User: The target is a bacterial HicB-like antitoxin domain-containing protein.

Target sequence: MRYLVVIEKGSDNYSAYLPDVPGCVAAGRTPEETLQLLAEALELHLEGLKEDGLPIPTPTSVANYIEIEHVSAG

Starting nanobody, numbered sequentially along the chain: QLQLVESGGGLVQAGGSLRLSCTASGSTALMGWFRQGPGKEREFVAVINVDSGSTYYVDSVKGRFTISRDNAKNTLYLQMNSLKSEDTAVYYCAAIAASDYSGKYWGKGTRVTVSS

Structure prediction before any mutation:
């Protein structure tokens, strides 16, 4: 099972969240550190849901890119 | 130790608007809002990256709530429009400190009551 992660660059850090797991977030100094911290937070979050007998969120999000032709004014 | 102080809660009629504030005592990397309704578990509402300004919302508030920040005042806002009775909750400010990224901090909460 896998969840989509969004990592965003800030001025001095990175942040990350999972669209299908609201409230599970992390920040870090590099994309790799941020993803590691998010993975740790996610594991704890999902373990808590399982221990409480609550449903595990279903991954439903996907990401894609759209190519846009940049029209010059001349 | 990072301190978070919320304000702006109150009683408002359905369809109305309310603006919450949260002032942080130190530098933050992420700030957000959570809420806990009567008899419910605390749920995520919205988060903002302090540096980039990027935001993320739970689906139930998209188009109605706006998270924003005033960097000069070190203050987080939640503008709540088109309020519904199900928005009734204690709203909590939360943050990840910029001094380390593993620490999470919470305010004491501010109560919002939406009457029909």
């Amino acid at each position: 099972m896998r969840y989509l992660v969004v990592i965003e660059k800030g001025s001095d850090n990175y942040s990350a969240y999972l669209p299908d797991v609201p409230g599970c977030v992390a920040a870090g100094r590099t994309p790799e550190e941020t993803l590691q911290l998010l993975a740790e937070a996610l594991e704890l979050h999902l373990e808590g849901l399982k221990e409480d007998g609550l449903p595990i969120p279903t991954p439903t999000s996907v990401a894609n890119y759209i190519e846009i032709e940049h029209v010059s004014a001349g | 130790q990072l301190q978070l102080v919320e304000s702006g809660g109150g009683l408002v009629q359905a369809g109305g608007s309310l603006r919450l504030s949260c002032t942080a005592s130190g530098s933050t990397a992420l700030m957000g809002w959570f809420r806990q309704g009567p008899g419910k578990e605390r749920e995520f509402v919205a988060v903002i990256n302090v540096d980039s300004g990027s935001t993320y919302y739970v689906d139930s508030v998209k188009g109605r709530f706006t998270i924003s920040r005033d960097n000069a005042k070190n203050t987080l806002y939640l503008q709540m429009n088109s309020l519904k009775s199900e928005d009734t909750a204690v709203y909590y400010c939360a943050a990840i400190a910029a001094s380390d990224y593993s620490g999470k901090y919470w305010g004491k909460g501010t109560r919002v009551t939406v009457s029909s």

Model: Every structure and binding outcome here is a prediction, with no affinity measurement behind it.

User: The first candidate puts tryptophan in place of the binder's Val47 and arginine in place of Ser54. What happens?

Model: Neither old residue has assignable contacts, because the starting design has no reliable placement on the target. The candidate ranks higher and becomes the baseline. Trp47 lies against the target's Gly23 and Val25 and hydrogen-bonds to the Gly23 backbone. Arg54 meets the target's Tyr17 and forms a salt bridge with Glu8. A broad ring covering exposed backbone and a positive charge beside an acid both plausibly help, though this pair cannot separate their contributions.

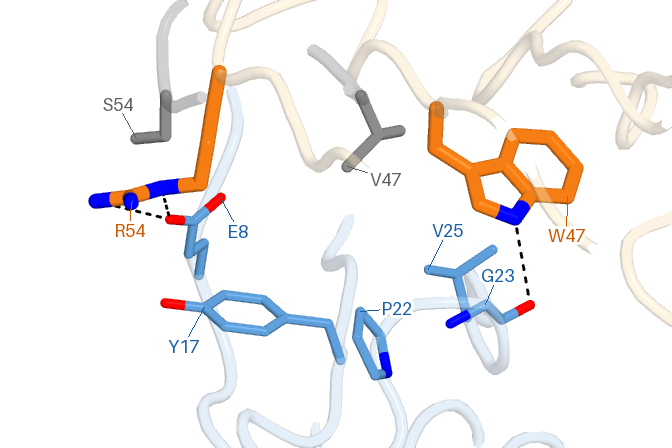
Trp47 and Arg54 replace valine and serine near target Gly23, Val25, Glu8 and Tyr17, with old side chains gray, new ones orange and target residues blue. The close-ups each come from a single predicted structure, whose polar contacts are dashed; the text follows the consensus of the predictions, so the two can differ.

User: What about methionine in place of Leu30, with asparagine in place of Ile96?

Model: Both binder residues rest on the target's Val25 and Ala26. The pair is predicted to be severely damaging, so the baseline stays. No dependable binding arrangement remains. Branched hydrocarbons probably suit this nonpolar patch better than a flexible methionine and a polar amide, but either replacement could be responsible.

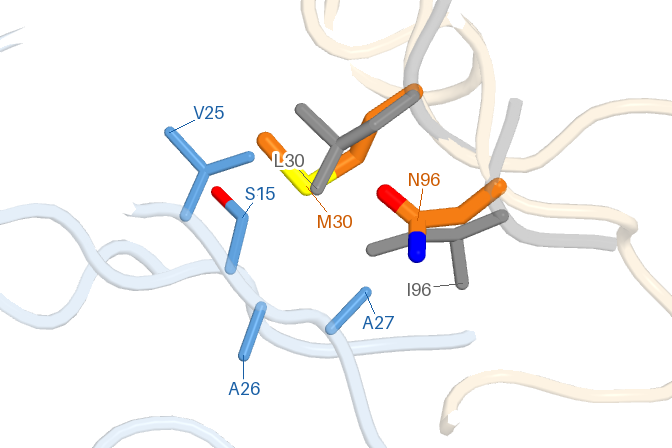
Methionine in place of Leu30 and asparagine in place of Ile96, near target Val25 and Ala26.

User: And tyrosine in place of Asp51?

Model: Asp51 touches the target's Gly10 and hydrogen-bonds to both the backbone and side chain of Ser11. This candidate is predicted to bind more weakly and is dropped. Tyr51 leans on the target's Asn13 instead, which apparently does not compensate for the hydrogen bonds a compact carboxylate makes to that loop.

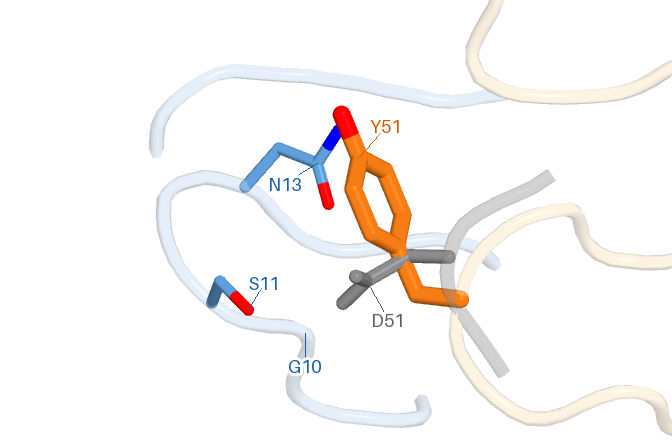
Tyrosine in place of Asp51, beside target Gly10, Ser11 and Asn13.

User: How does tyrosine in place of Ser102 fare?

Model: Ser102 only grazes Leu37 on a target helix. The replacement is predicted to be tolerated, ranking about level with the baseline, and is not kept. The ring makes fuller contact with Leu37, so extra packing at this spot seems to add little.

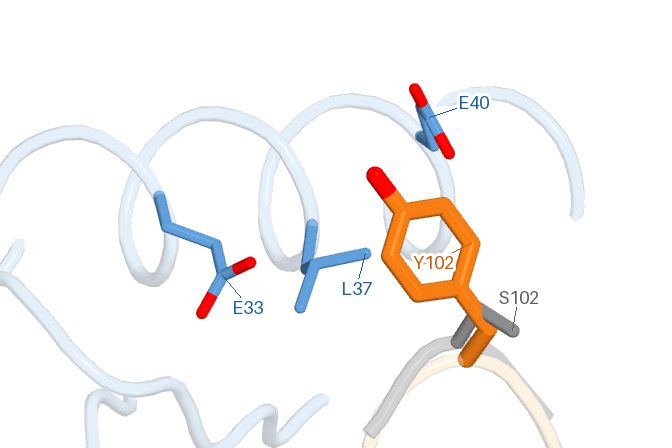
Tyrosine in place of Ser102, with target Glu33, Leu37 and Glu40.

User: What does glycine in place of Ala29 do?

Model: The binder's Ala29 just brushes the target's Asn13 and Ala27. The candidate ranks lower, so alanine stays. Its placement on the target becomes uncertain, which such light contacts hardly explain. Glycine may loosen the binder loop that also carries Leu30.

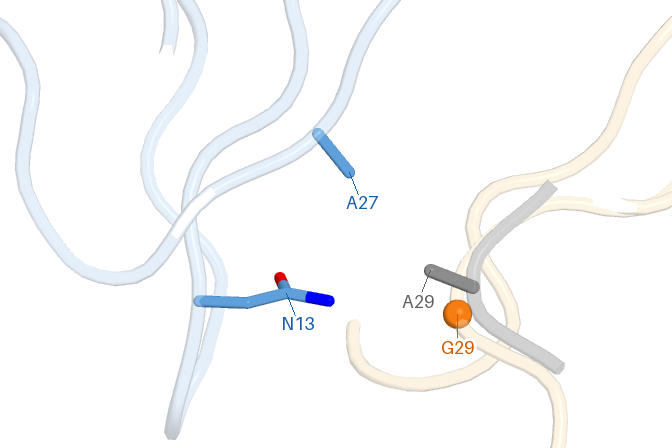
Glycine in place of Ala29, near target Asn13 and Ala27.

User: Suppose isoleucine goes in place of Asp51 and phenylalanine in place of Tyr101?

Model: Asp51 holds the target loop at Gly10 and Ser11, while Tyr101 spreads across the target's Asn13, Ala27, Gly28 and Arg29. Together the replacements are predicted to diminish binding sharply, and neither is kept. The complex cannot be modelled with confidence. Isoleucine cannot reproduce aspartate's hydrogen bonds, and phenylalanine keeps the ring without its hydroxyl. Lost polar groups are a likely cause, with each one's share unknown.

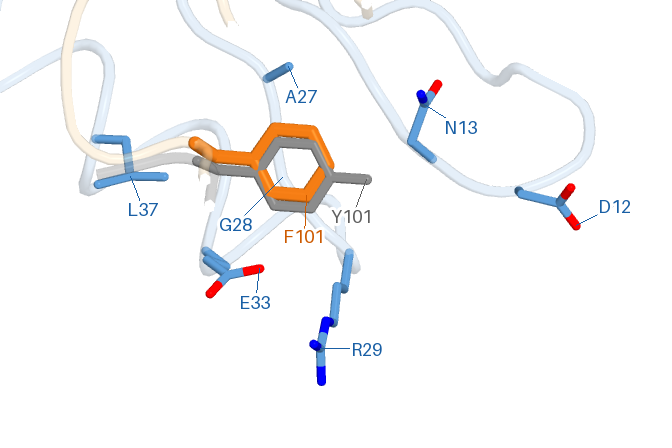
Phenylalanine in place of Tyr101, among target Asn13, Ala27, Gly28 and Arg29.

User: How about isoleucine in place of Arg54, plus glutamine in place of Tyr101?

Model: Arg54 pairs with the target's Glu8 and touches Tyr17, and Tyr101 covers the target's Asn13 and Ala27 through Arg29. This candidate ranks far lower and is set aside. It has no convincing docked position. A salt bridge and an aromatic surface disappear together, and either loss might account for that.

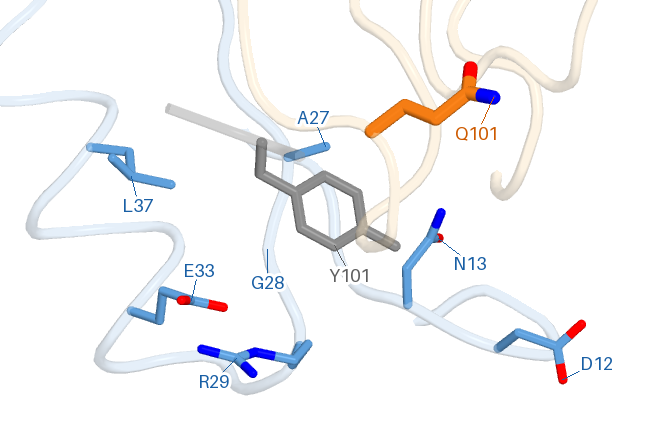
Glutamine in place of Tyr101, laid onto the baseline's pose near target Asn13, Ala27, Gly28 and Arg29.

User: What if valine goes back in place of Trp47?

Model: Trp47 covers the target's Gly23 and Val25 and bonds to the Gly23 backbone. The reversal is predicted to be damaging, so tryptophan remains. Even with Arg54 present, the binder has no reliable placement. This isolates a contribution from Trp47, probably because valine has neither the reach of the indole ring nor its hydrogen-bond donor.

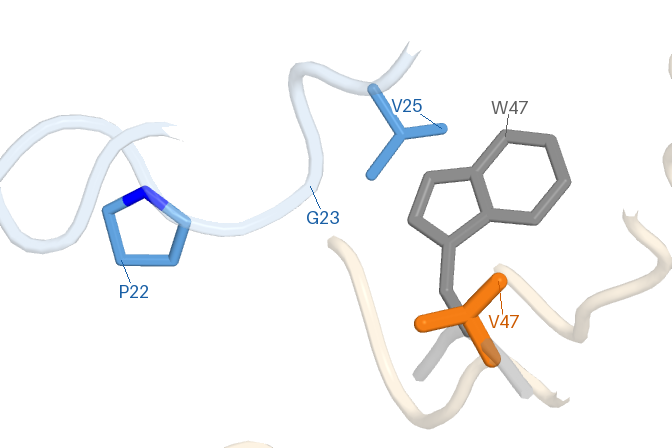
Valine in place of Trp47, facing target Pro22, Gly23 and Val25.

User: What follows from asparagine in place of Tyr56?

Model: Tyr56 sits against the target's Tyr17 and Val25. The ranking is essentially unchanged, and the baseline stands. Asn56 only skims the target's Tyr17 and Pro22, which suggests that the binder's tyrosine brings little net benefit despite its contacts.

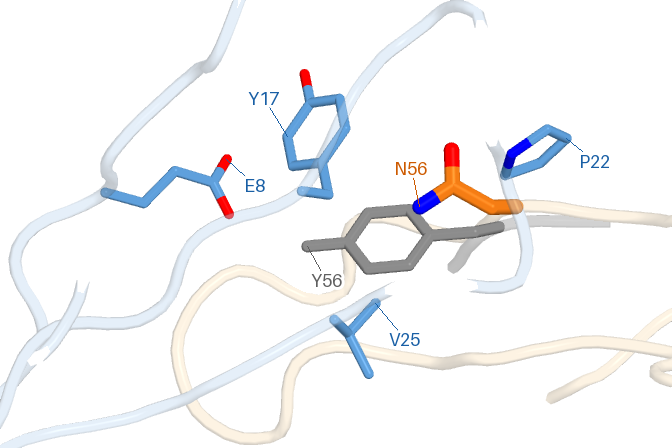
Asparagine in place of Tyr56, near target Tyr17, Pro22 and Val25.

User: And isoleucine in place of Tyr56?

Model: The starting point is again tyrosine against the target's Tyr17 and Val25. Isoleucine is predicted to boost binding and joins Trp47 and Arg54 in the baseline. It nestles against the target's Tyr17 and Pro22. A compact hydrophobic side chain may fit those two rings better than either bulky tyrosine or polar asparagine.

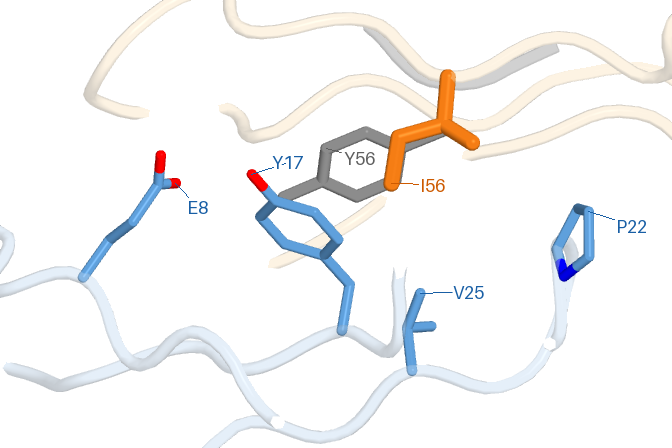
Isoleucine in place of Tyr56, near target Tyr17, Pro22 and Val25.

User: What happens with serine back in place of Arg54?

Model: Arg54 lies along the target's Glu8 and Tyr17, pairing its charge with the glutamate. The candidate ranks lower, so arginine is retained. Ser54 still hydrogen-bonds to Glu8, and the binder's Asp51 gains packing against target Ser11. Neither seems to make up for the salt bridge and the long side chain's contact with Tyr17.

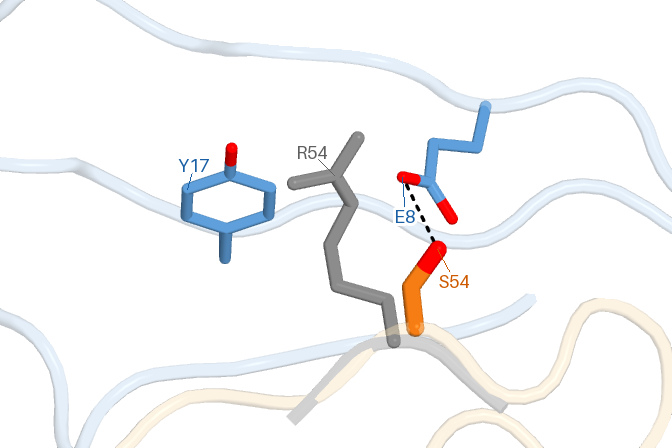
Serine in place of Arg54, beside target Glu8 and Tyr17.

User: How does valine in place of Trp47 combine with alanine in place of Arg54?

Model: Trp47 engages the target's Gly23 and Val25, and Arg54 its Glu8 and Tyr17. This combination is predicted to bind far more weakly and is discarded. No trustworthy arrangement emerges, even with Ile56 present. That fits the separate reversals, which suggest both long side chains act as anchors.

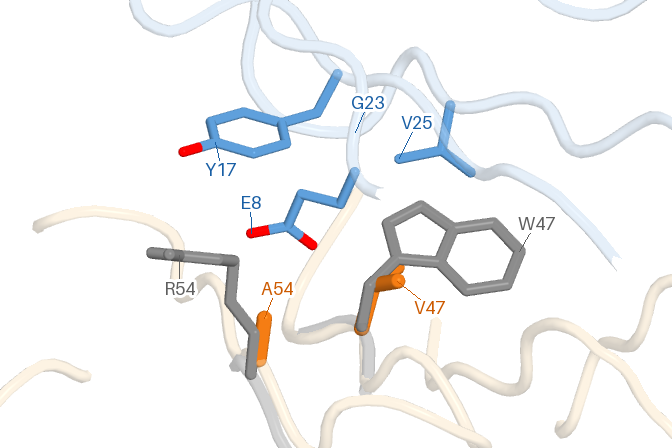
Valine in place of Trp47 and alanine in place of Arg54, laid onto the baseline's pose by target Glu8, Tyr17, Gly23 and Val25.

User: What about isoleucine in place of Ser52?

Model: The binder's Ser52 makes only glancing contact with the target's Glu8. The replacement is predicted to be advantageous and enters the baseline. Ile52 presses against the target's Glu8 and Gly10. It probably fills space that serine leaves open, since even a charged glutamate has a hydrocarbon stem to pack against.

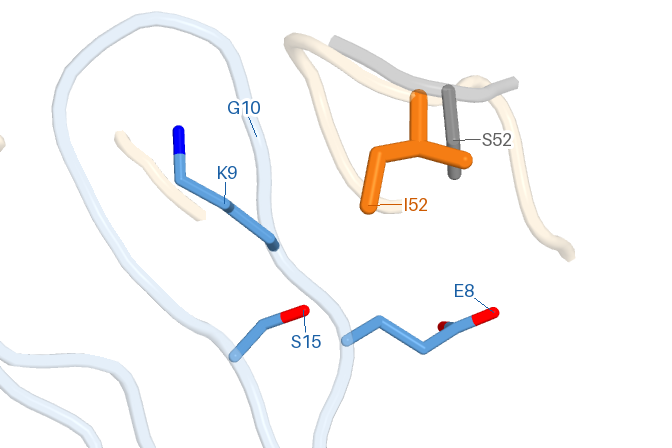
Isoleucine in place of Ser52, with target Glu8, Lys9, Gly10 and Ser15.

User: And tyrosine in place of Leu30, together with tryptophan in place of Arg54?

Model: In this baseline Leu30 rests on the target strand from Val25 to Ala27, and Arg54 still meets the target's Glu8 and Tyr17. The candidate ranks much lower and is not adopted. Its position on the target is unresolved. Tyrosine may crowd the strand, and tryptophan cannot form the salt bridge, but their effects are not separated.

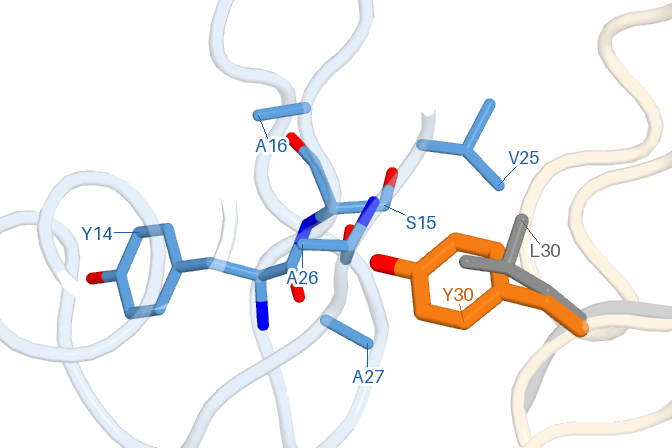
Tyrosine in place of Leu30, laid onto the baseline's pose near target Ser15, Val25, Ala26 and Ala27.

User: With Ile52 now present, what does serine in place of Arg54 do?

Model: Arg54 has the same salt bridge to target Glu8 and contact with Tyr17. This time the replacement is predicted to diminish binding greatly, and arginine stays. Ser54 hydrogen-bonds to Glu8, but the binder shifts, taking Ile52 off target Gly10 and Ile56 off target Pro22. Arginine appears to hold its neighbours where they can pack.

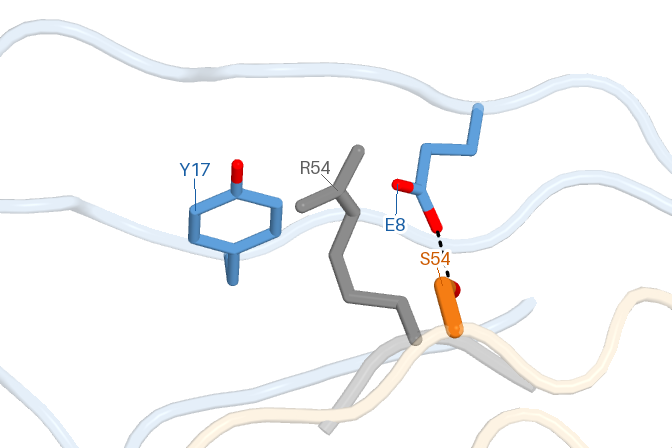
Serine in place of Arg54, with target Glu8 and Tyr17.

User: What comes of lysine in place of Asp51 and proline in place of Ser102?

Model: Asp51 touches and hydrogen-bonds to the target's Ser11, while Ser102 lightly meets its Leu37. The pair is predicted to be highly damaging, leaving the baseline as it is. Lys51 contacts target Gly10 without the Ser11 bonds, and Pro102 grazes target Arg29. The binder moves, separating its Leu30, Glu41 and Ile52 from the target's Ala26, Asp52 and Gly10, respectively. Lost hydrogen bonds, a loop constrained by proline, or both could explain this.

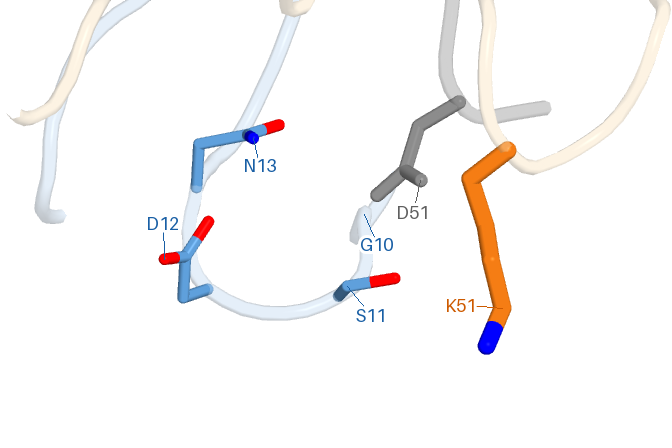
Lysine in place of Asp51, beside target Gly10, Ser11, Asp12 and Asn13.

User: Which design ranks highest overall?

Model: The one carrying Trp47, Ile52, Arg54 and Ile56: QLQLVESGGGLVQAGGSLRLSCTASGSTALMGWFRQGPGKEREFVAWINVDIGRTIYVDSVKGRFTISRDNAKNTLYLQMNSLKSEDTAVYYCAAIAASDYSGKYWGKGTRVTVSS

It ranks far higher than the start, and its interface is predicted with confidence.

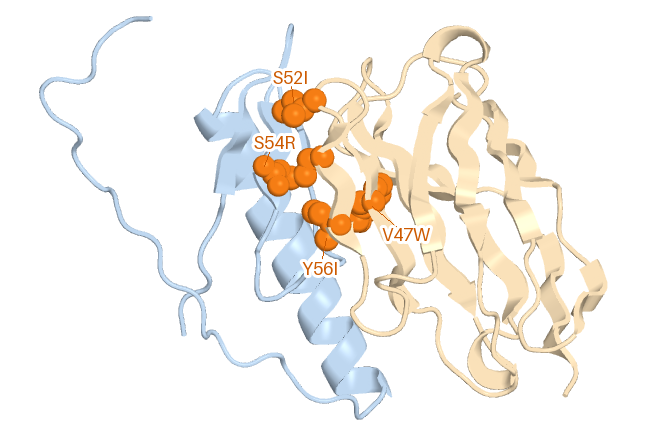
The whole final complex, with the target pale blue, the binder pale orange and side chains that differ from the start as orange spheres.

User: What does this target want from a binder?

Model: The predictions favor two anchors: tryptophan at binder position 47, covering target Gly23 and Val25 with a backbone hydrogen bond, and arginine at 54, pairing with target Glu8 beside Tyr17. Around the arginine they favor branched hydrophobic side chains, with Ile52 on target Glu8 and Gly10 and Ile56 on target Tyr17 and Pro22. Aspartate at 51 supplies hydrogen bonds to target Ser11.

The binder's Leu30, Ile96 and Tyr101 cover the target stretch from Val25 to Arg29. Aliphatic side chains at the first two and tyrosine at the third look worth keeping, although the evidence comes only from paired replacements. Binder Phe44 on target Pro22 and Gly23, and Asn49 bonded to target Ser15, are untested, as is Glu41 near the like charge of target Asp52.

The predictions argue against shrinking either anchor, giving up the hydrogen bonds at 51 or putting glycine at 29, and they show no gain from an aromatic ring at 102.